# Shaping a nanobody against a Carnobacteriaceae thioredoxin

The binder covers a patch of thioredoxin, a small redox protein, where acidic loop residues lie beside exposed hydrophobic side chains, the edge of a sheet and the ends of helices. The binder is a nanobody, whose variable loops are called CDR1, CDR2 and CDR3.

Target sequence: MLNRGNYEEDIKEFIEITAEELEEKLASGEEAIVYIGKPVCPYCRKFVPKLDNVRKEQGLTIHYVNSQDTPTNPALQSIRAKMGVALVPSMVTVDGPGRFTNLNIDSSTSEEELIAVLRK

Starting nanobody: QVQLQESGGGLVQAGGSLTLSCAVSGLTFKHYGMGWFRQAPGKEREFVAAIDWSGSTTYYTDSVKGRFTISRDNAKNTVFLQMNSLKPEDTAVYYCAALRPRYGNRPLEPEAYRYWGQGTQVTVSS

Here is the predicted structure of the unmutated complex.
């Protein structure tokens, strides 16, 4: 079975940001590729090794929002509601001021599918 | 509100050196790969050098390898281009630019860059 330490290793090259920082990027229109997930989620643990492989292969800059505290963090609740992130793992892109796309991926999304949605 | 401001250009004799700087504001600089492009009169803008967000990976066009060095200082929100052994054919307006997150494997393409500076003139006399 998978090693428990894989998540931390798999995300170490992602740039961790807060929900507030994501809101700032959306308001300013700074382009971003954002993974939203949490370490205790088995689906997230299945997903992130694939995402990190794609990051390396494609030379992507990927931001990570840790969703663990959503039940007690109003900023996480607000940005997730705004971007349609009901479940994790999830990915969104910011493409301009107030402009985002929910990529509608899930833990079974293949590396090839990830490359296709991220290069468009 | 995003501003990339190049400096350090000027007139220099062939064989000389210049250091270009690009100060970045209005972006979270440490999250962006950065590149330098140049454009001579009557020519298309061409790739010169790029550096990833961490500073660990650099790219150069063949004609500048061994002569130019790209670097960055994330504490100062600045990317640099050290240009040594300058030649008249290096004469151009030099632009810095911020790499779009989706296009990290295409740093040579101008379309891979979202934000651009206004440019600084480098003139190399023989």
């Amino acid at each position: 079975m998978l090693n428990r330490g894989n998540y931390e290793e798999d995300i170490k090259e992602f740039i961790e940001i807060t929900a507030e920082e994501l809101e700032e990027k959306l308001a300013s229109g700074e382009e971003a590729i954002v993974y939203i997930g949490k370490p205790v989620c088995p689906y997230c643990r299945k997903f992130v090794p694939k995402l990190d492989n794609v990051r390396k292969e494609q030379g992507l800059t990927i931001h990570y929002v840790n969703s663990q505290d959503t039940p007690t963090n109003p900023a996480l609740q607000s940005i997730r509601a705004k971007m349609g992130v009901a479940l994790v793992p999830s990915m969104v892109t910011v493409d301009g001021p107030g402009r985002f796309t929910n990529l509608n991926i899930d833990s079974s999304t293949s590396e090839e599918e990830l490359i296709a949605v991220l290069r468009k | 509100q995003v501003q990339l401001q190049e400096s350090g250009g000027g007139l220099v004799q062939a064989g000389g050196s210049l250091t270009l700087s690009c100060a970045v504001s209005g972006l979270t600089f440490k999250h962006y790969g950065m590149g330098w492009f140049r454009q001579a009169p009557g020519k298309e803008r061409e790739f010169v050098a790029a550096i990833d967000w961490s500073g660990s990976t650099t790219y150069y066009t063949d004609s500048v390898k061994g002569r130019f060095t790209i670097s960055r200082d994330n504490a100062k929100n600045t990317v640099f281009l050290q240009m040594n052994s300058l030649k008249p054919e290096d004469t151009a307006v030099y632009y810095c630019a911020a790499l779009r997150p989706r296009y990290g494997n295409r740093p040579l393409e101008p379309e891979a860059y979202r934000y651009w500076g206004q440019g600084t003139q480098v003139t190399v006399s023989s």

Residues are numbered sequentially along each chain, not by an antibody scheme. Every structure and binding effect here is a computed prediction, and none is an experimental finding.

At the start, CDR1 meets the target's Ile15, Lys25, Glu30 and His63, and CDR2 also touches Ile15. CDR3 reaches the target's Glu31, Ile33, Gln58, Thr93 and Asp95. Each mutant is made from the best design so far and compared with it, and every replacement is in the binder.

## Tyr32His

How does Tyr32His affect affinity for the target? Predicted affinity increases. In CDR1, tyrosine only grazes the target's Glu30 and Glu31, whereas histidine rests against Glu30 and hydrogen bonds to it. The shorter ring probably puts a donor within better reach of this acid.

Elsewhere, binder Asn105 gains a hydrogen bond to the backbone of target Gln58, and binder Arg102 lets go of target Thr93. His32 is carried forward.

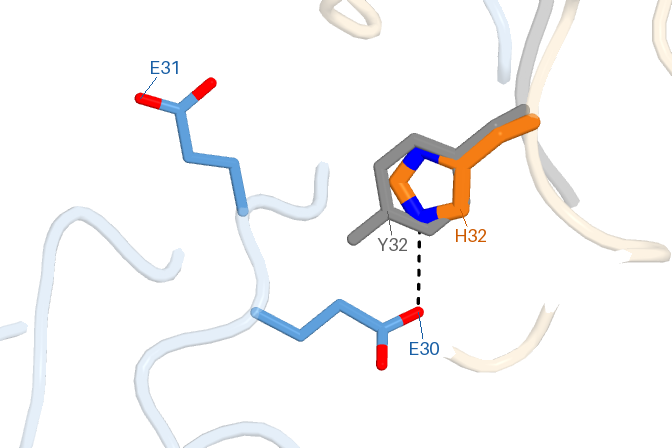
Tyr32His beside Glu30 and Glu31, with the old side chain in gray, the new one in orange and target residues in blue. Dashes in these pictures mark polar contacts in a single prediction; the description keeps to bonds found in a majority of the models.

## Thr28Leu+Tyr103Lys

What is the verdict on Thr28Leu+Tyr103Lys? It is predicted to be highly detrimental, and the mutant cannot be placed reliably on the target. Thr28 in CDR1 hydrogen bonds to target Glu30 through both backbone and side chain, while Tyr103 in CDR3 only brushes target Gly59. Losing the threonine hydroxyl is a plausible cause, but the two replacements cannot be separated.

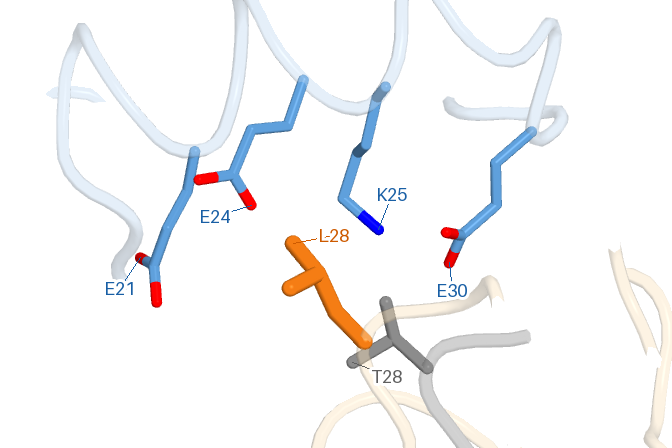
Thr28Leu near target Glu21, Glu24, Lys25 and Glu30.

## Leu27Gln

Does Leu27Gln strengthen, weaken or preserve binding? It weakens binding greatly, by this estimate, leaving no dependable bound arrangement. Leu27 in CDR1 lies against target Glu30. A hydrophobic side chain may be needed here to support the loop and cover the nonpolar stem of the glutamate, which polar glutamine would do poorly.

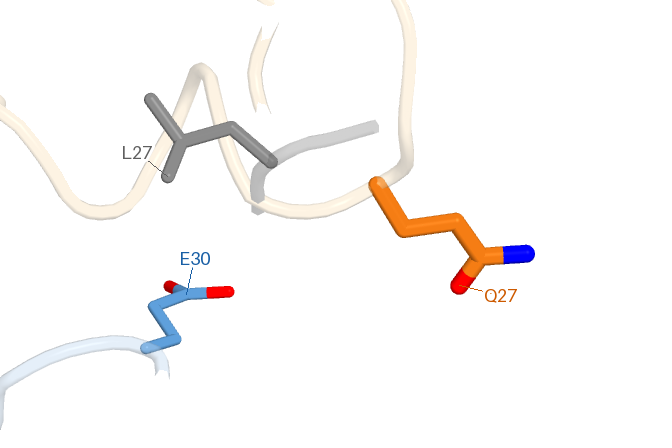
Leu27Gln beside target Glu30, with the mutant laid onto the earlier design's pose.

## Trp53Thr+Arg102Tyr

Does Trp53Thr+Arg102Tyr damage the interface? No, it is predicted to benefit binding. In CDR2, threonine gives up the tryptophan's contact with target Ile15. In CDR3, Arg102 loses its salt bridge to target Asp95 and its hydrogen bond to the backbone of target Leu118. Tyrosine instead settles against Ile33 and the target's last residue, Lys120, whose long carbon chain can suit an aromatic ring.

Binder Tyr103 now also rests on Lys120 and hydrogen bonds to its backbone. Binder Thr28 gains a hydrogen bond to target Lys25, while binder Asn105 leaves target Gln58. Neither replacement can take the credit alone, and both are kept.

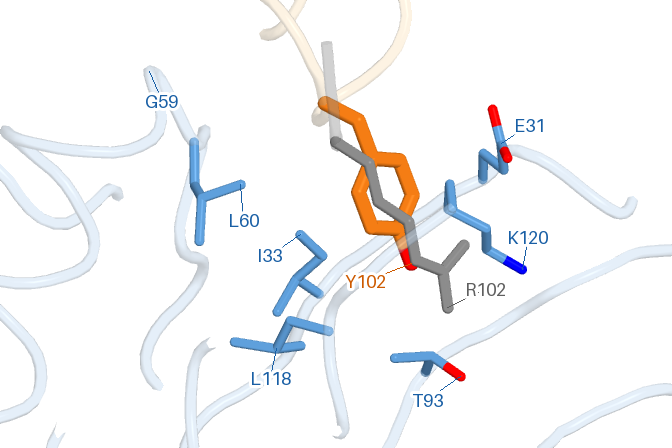
Arg102Tyr among target residues including Ile33, Leu118 and Lys120.

## Leu27Phe

Is the Leu27Phe mutant at least as good as the best design so far? Yes, and in the prediction it surpasses it. Phenylalanine lies against target Glu30 just as leucine does, and binder Thr28 loses its hydrogen bond to target Lys25, so the contacts do not explain the gain. Given the glutamine result, a larger hydrophobic group may simply support CDR1 better. Phe27 joins the design.

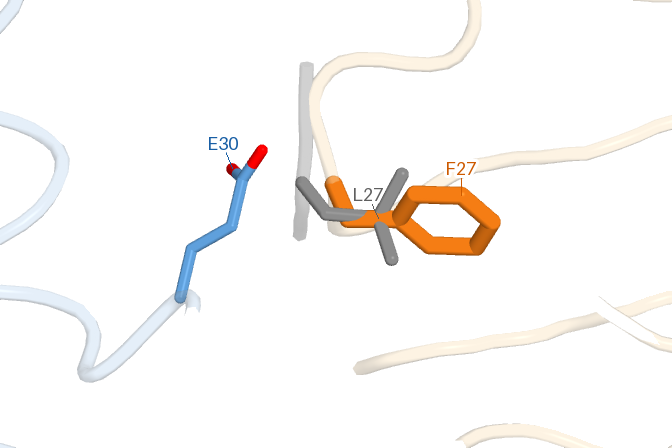
Leu27Phe next to target Glu30.

## Tyr103His

Does Tyr103His cost anything in binding? No, predicted binding holds about level. Histidine keeps both the contact with target Lys120 and the hydrogen bond to its backbone, so tyrosine's particular ring seems unnecessary. Binder Arg100 is no longer close to the like charge of Lys120, without evident benefit. Tyr103 stays.

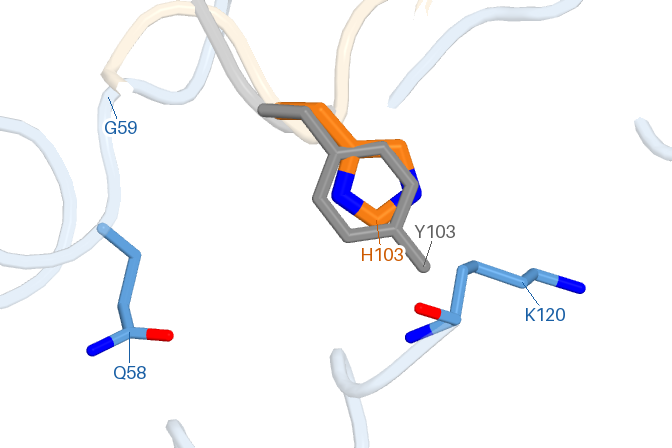
Tyr103His near target Gln58, Gly59 and Lys120.

## Gly104Ile

What does Gly104Ile do to affinity? Computed affinity decreases sharply. Gly104 in CDR3 makes a backbone-to-backbone hydrogen bond with target Gly59. Isoleucine keeps it and adds contact with target Gly59 and Leu60, but binder Tyr103 and Asn105 lose their hydrogen bonds to the backbones of target Lys120 and Glu57, respectively. A branched side chain probably distorts a turn that glycine fits easily.

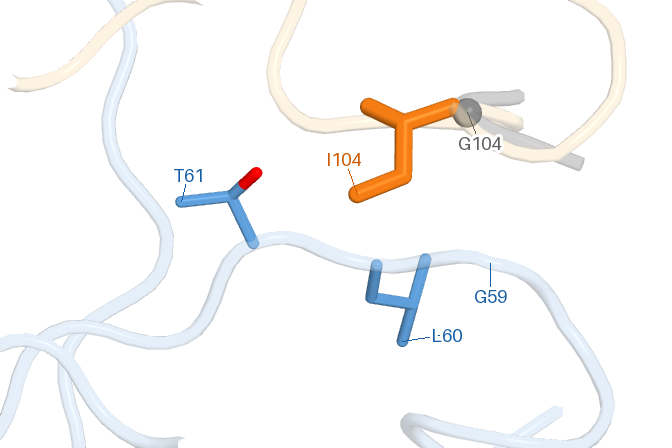
Gly104Ile beside target Gly59, Leu60 and Thr61.

## Thr53Ser+Arg100Ile

How should we judge Thr53Ser+Arg100Ile? The prediction is strongly detrimental. Threonine and serine at position 53 both hardly reach target Ile15. In CDR3, isoleucine replaces the salt bridge from Arg100 to target Glu31 with a glancing touch. Binder Pro101 also leaves target Ile33, and binder Asn105 loses its bond to target Glu57. The missing salt bridge is the likelier cause, though this pair cannot prove it.

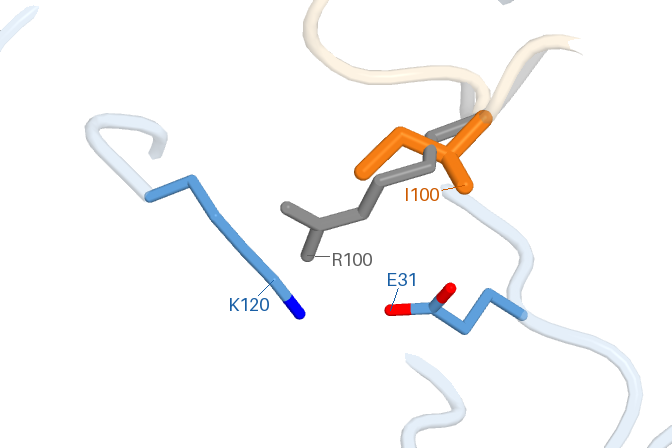
Arg100Ile near target Glu31 and Lys120.

## Pro101Leu+Gly104Pro

Would you expect Pro101Leu+Gly104Pro to strengthen, weaken or preserve binding? It weakens binding severely, by this estimate, and no trustworthy complex emerges. Binder Pro101 sits against target Glu31 and Ile33 and forms a backbone hydrogen bond with target Thr61, while binder Gly104 bonds to target Gly59. Removing one proline and adding another probably reshapes CDR3, and either change could be responsible.

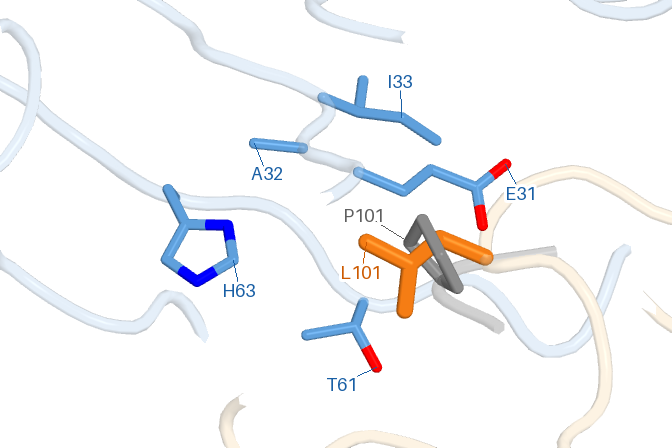
Pro101Leu among target Glu31, Ala32, Ile33, Thr61 and His63.

## Pro101Glu

Does Pro101Glu harm the interface? Yes, predicted binding suffers badly, and the mutant finds no convincing position on the target. Glutamate removes proline's backbone constraint and brings a negative charge toward hydrophobic Ile33 and acidic Glu31 of the target. Both effects could work against it.

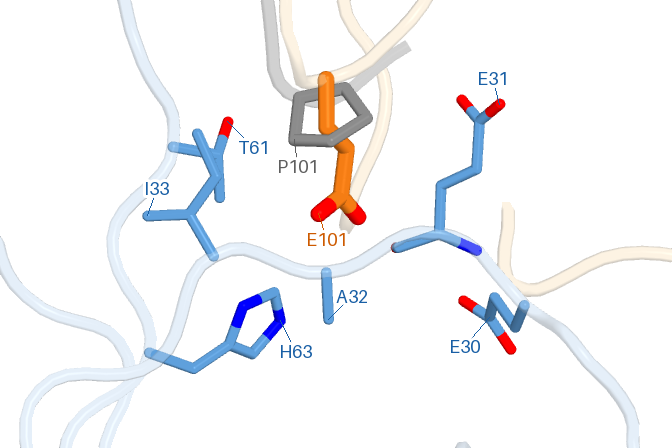
Pro101Glu near target residues including Glu30, Glu31, Ile33 and Thr61.

## Tyr115His

Does the Tyr115His mutant clear the bar set by the best design so far? No, it is predicted to fall short. Tyr115 in CDR3 only skims target Glu30, and histidine makes no lasting contact with the target. So small a change in contacts hardly explains the loss, and tyrosine may instead help support the binder's own loops.

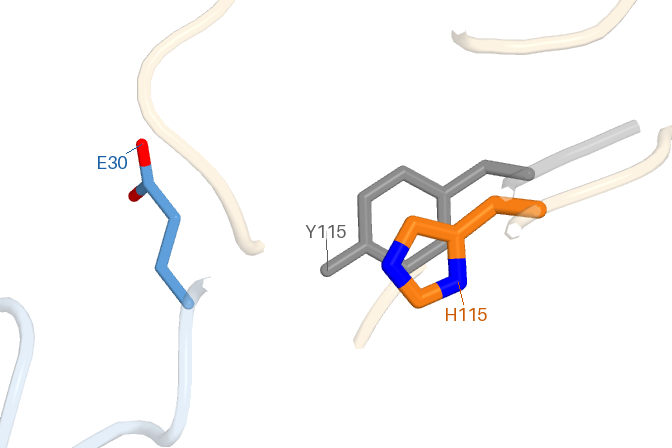
Tyr115His near target Glu30.

## Tyr103Arg

Is any binding lost with Tyr103Arg? There is no clear cost in the model. Arginine keeps the hydrogen bond to the backbone of target Lys120 but no longer lies against that residue, and binder Arg114 loses its salt bridge to target Glu31. The backbone bond shared by tyrosine, histidine and arginine may matter more than a ring. With no gain, Tyr103 is retained.

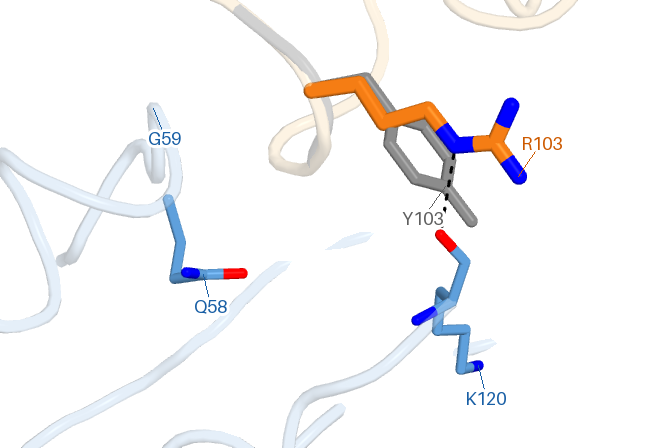
Tyr103Arg beside target Gln58, Gly59 and Lys120.

## Arg100Tyr

What effect does Arg100Tyr have on affinity? Predicted affinity falls steeply, with no reliable placement of the binder. Tyrosine cannot replace arginine's salt bridge to target Glu31. Together with the isoleucine mutant, this suggests that the charge pair outweighs any repulsion from nearby target Lys120.

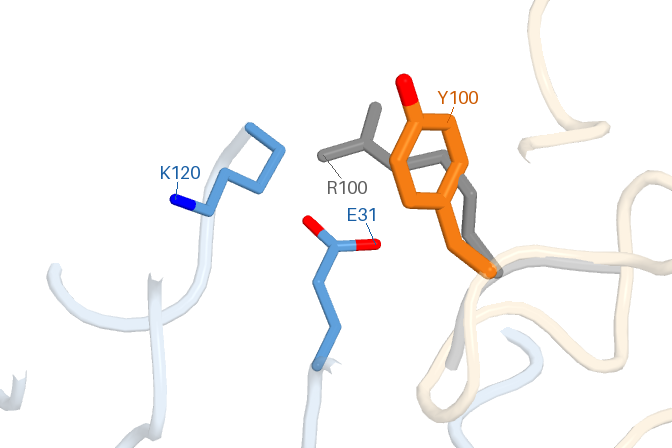
Arg100Tyr near target Glu31 and Lys120, with the mutant laid onto the earlier design's pose.

## His31Phe+Tyr103Phe

What is the verdict on His31Phe+Tyr103Phe? It is very detrimental in the model, which cannot settle on a bound arrangement. His31 in CDR1 touches target Ile15 and His63 and hydrogen bonds to target Lys25, while binder Tyr103 bonds to the backbone of target Lys120. Phenylalanine leaves both side chains without a polar group. The tolerance seen at position 103 casts suspicion on position 31, but neither replacement is tested alone.

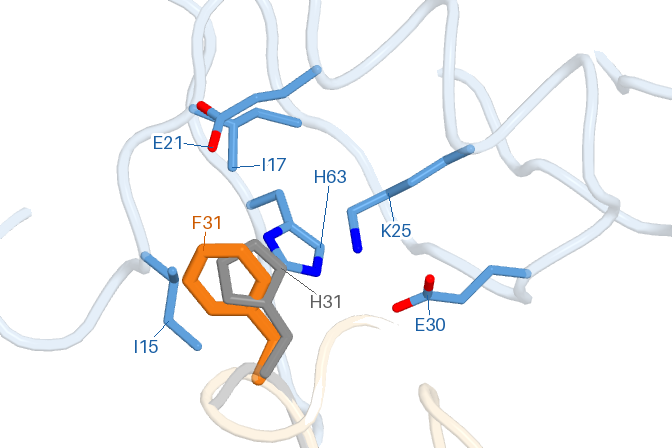
His31Phe near target residues including Ile15, Lys25 and His63, with the mutant laid onto the earlier design's pose.

## Pro101Leu

On its own, does Pro101Leu strengthen, weaken or preserve binding? It weakens binding markedly, by this estimate. Leucine keeps the backbone bond to target Thr61 and touches target Glu31, Ala32 and Thr61, but leaves Ile33. Binder His31 gains a hydrogen bond to target His63, and binder Tyr102 gains contacts with target Gln58 and Leu60.

However, binder His32 loses its bond to target Glu30, and binder Arg100 loses its salt bridge to target Glu31. Since leucine and glutamate both fare poorly, proline's compact, rigid shape probably keeps the interface aligned.

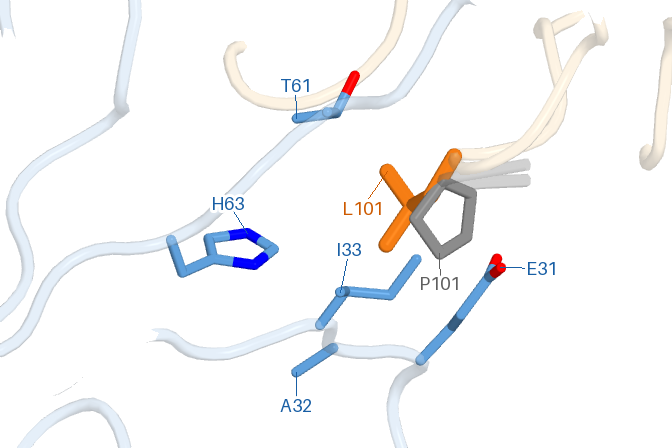
Pro101Leu beside target Glu31, Ala32, Ile33, Thr61 and His63.

## Thr28Val+Tyr102Gly

Does Thr28Val+Tyr102Gly damage the interface? Yes, binding is expected to suffer heavily, and the mutant has no credible docked position. Valine resembles threonine in shape but lacks the hydroxyl that bonds to target Glu30. Glycine removes the ring that covers target Ile33 and Lys120. Either loss could account for the outcome.

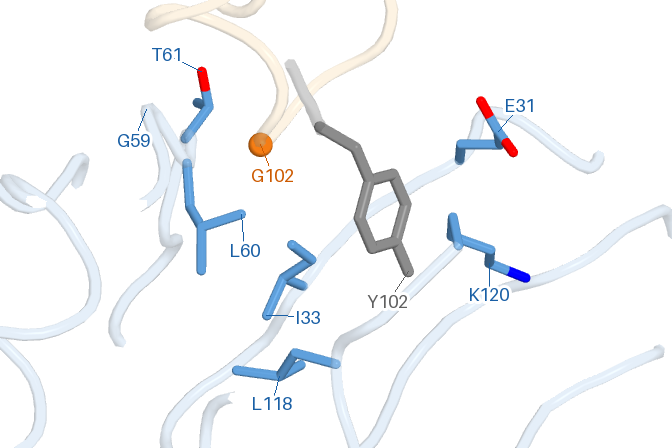
Tyr102Gly near target residues including Ile33 and Lys120, with the mutant laid onto the earlier design's pose.

## The resulting design

The best design overall carries Leu27Phe+Tyr32His+Trp53Thr+Arg102Tyr. It is predicted to bind far better than the starting nanobody, and its interface is modelled with confidence.

Final sequence: QVQLQESGGGLVQAGGSLTLSCAVSGFTFKHHGMGWFRQAPGKEREFVAAIDTSGSTTYYTDSVKGRFTISRDNAKNTVFLQMNSLKPEDTAVYYCAALRPYYGNRPLEPEAYRYWGQGTQVTVSS

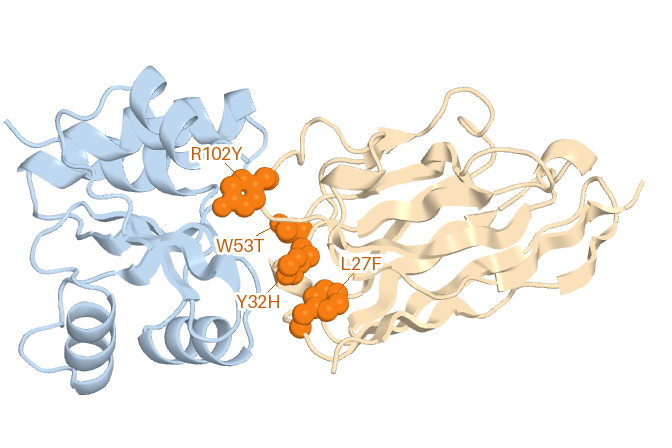
The whole final complex, with the target in pale blue, the binder in pale orange and the side chains that differ from the start as orange spheres.

## What this target wants from a binder

The predictions favor polar partners for the target's neighboring acids. Thr28 and His32 of the binder hydrogen bond to Glu30, with a large hydrophobic residue at binder position 27 alongside. Binder Arg100 and Arg114 form salt bridges with Glu31, and Arg100 appears particularly hard to replace. Binder His31 offers both a ring for target Ile15 and His63 and a hydrogen bond for target Lys25.

In CDR3, the predictions favor proline at 101 and glycine at 104, which bond backbone to backbone with target Thr61 and Gly59. Tyrosine at 102 covers target Ile33 and Lys120, although its benefit appears only together with Trp53Thr. Position 103 accepts tyrosine, histidine or arginine, each bonding to the backbone of target Lys120, and tyrosine is preferred to histidine at 115.

The predictions argue against glutamine at 27, uncharged residues at 100, and added bulk or charge at 101 or bulk at 104. Removing the polar groups at 28 and 31 also looks risky, though that evidence comes only from paired replacements. Extra contacts do not appear to help when they displace the hydrogen bonds and salt bridges already in place.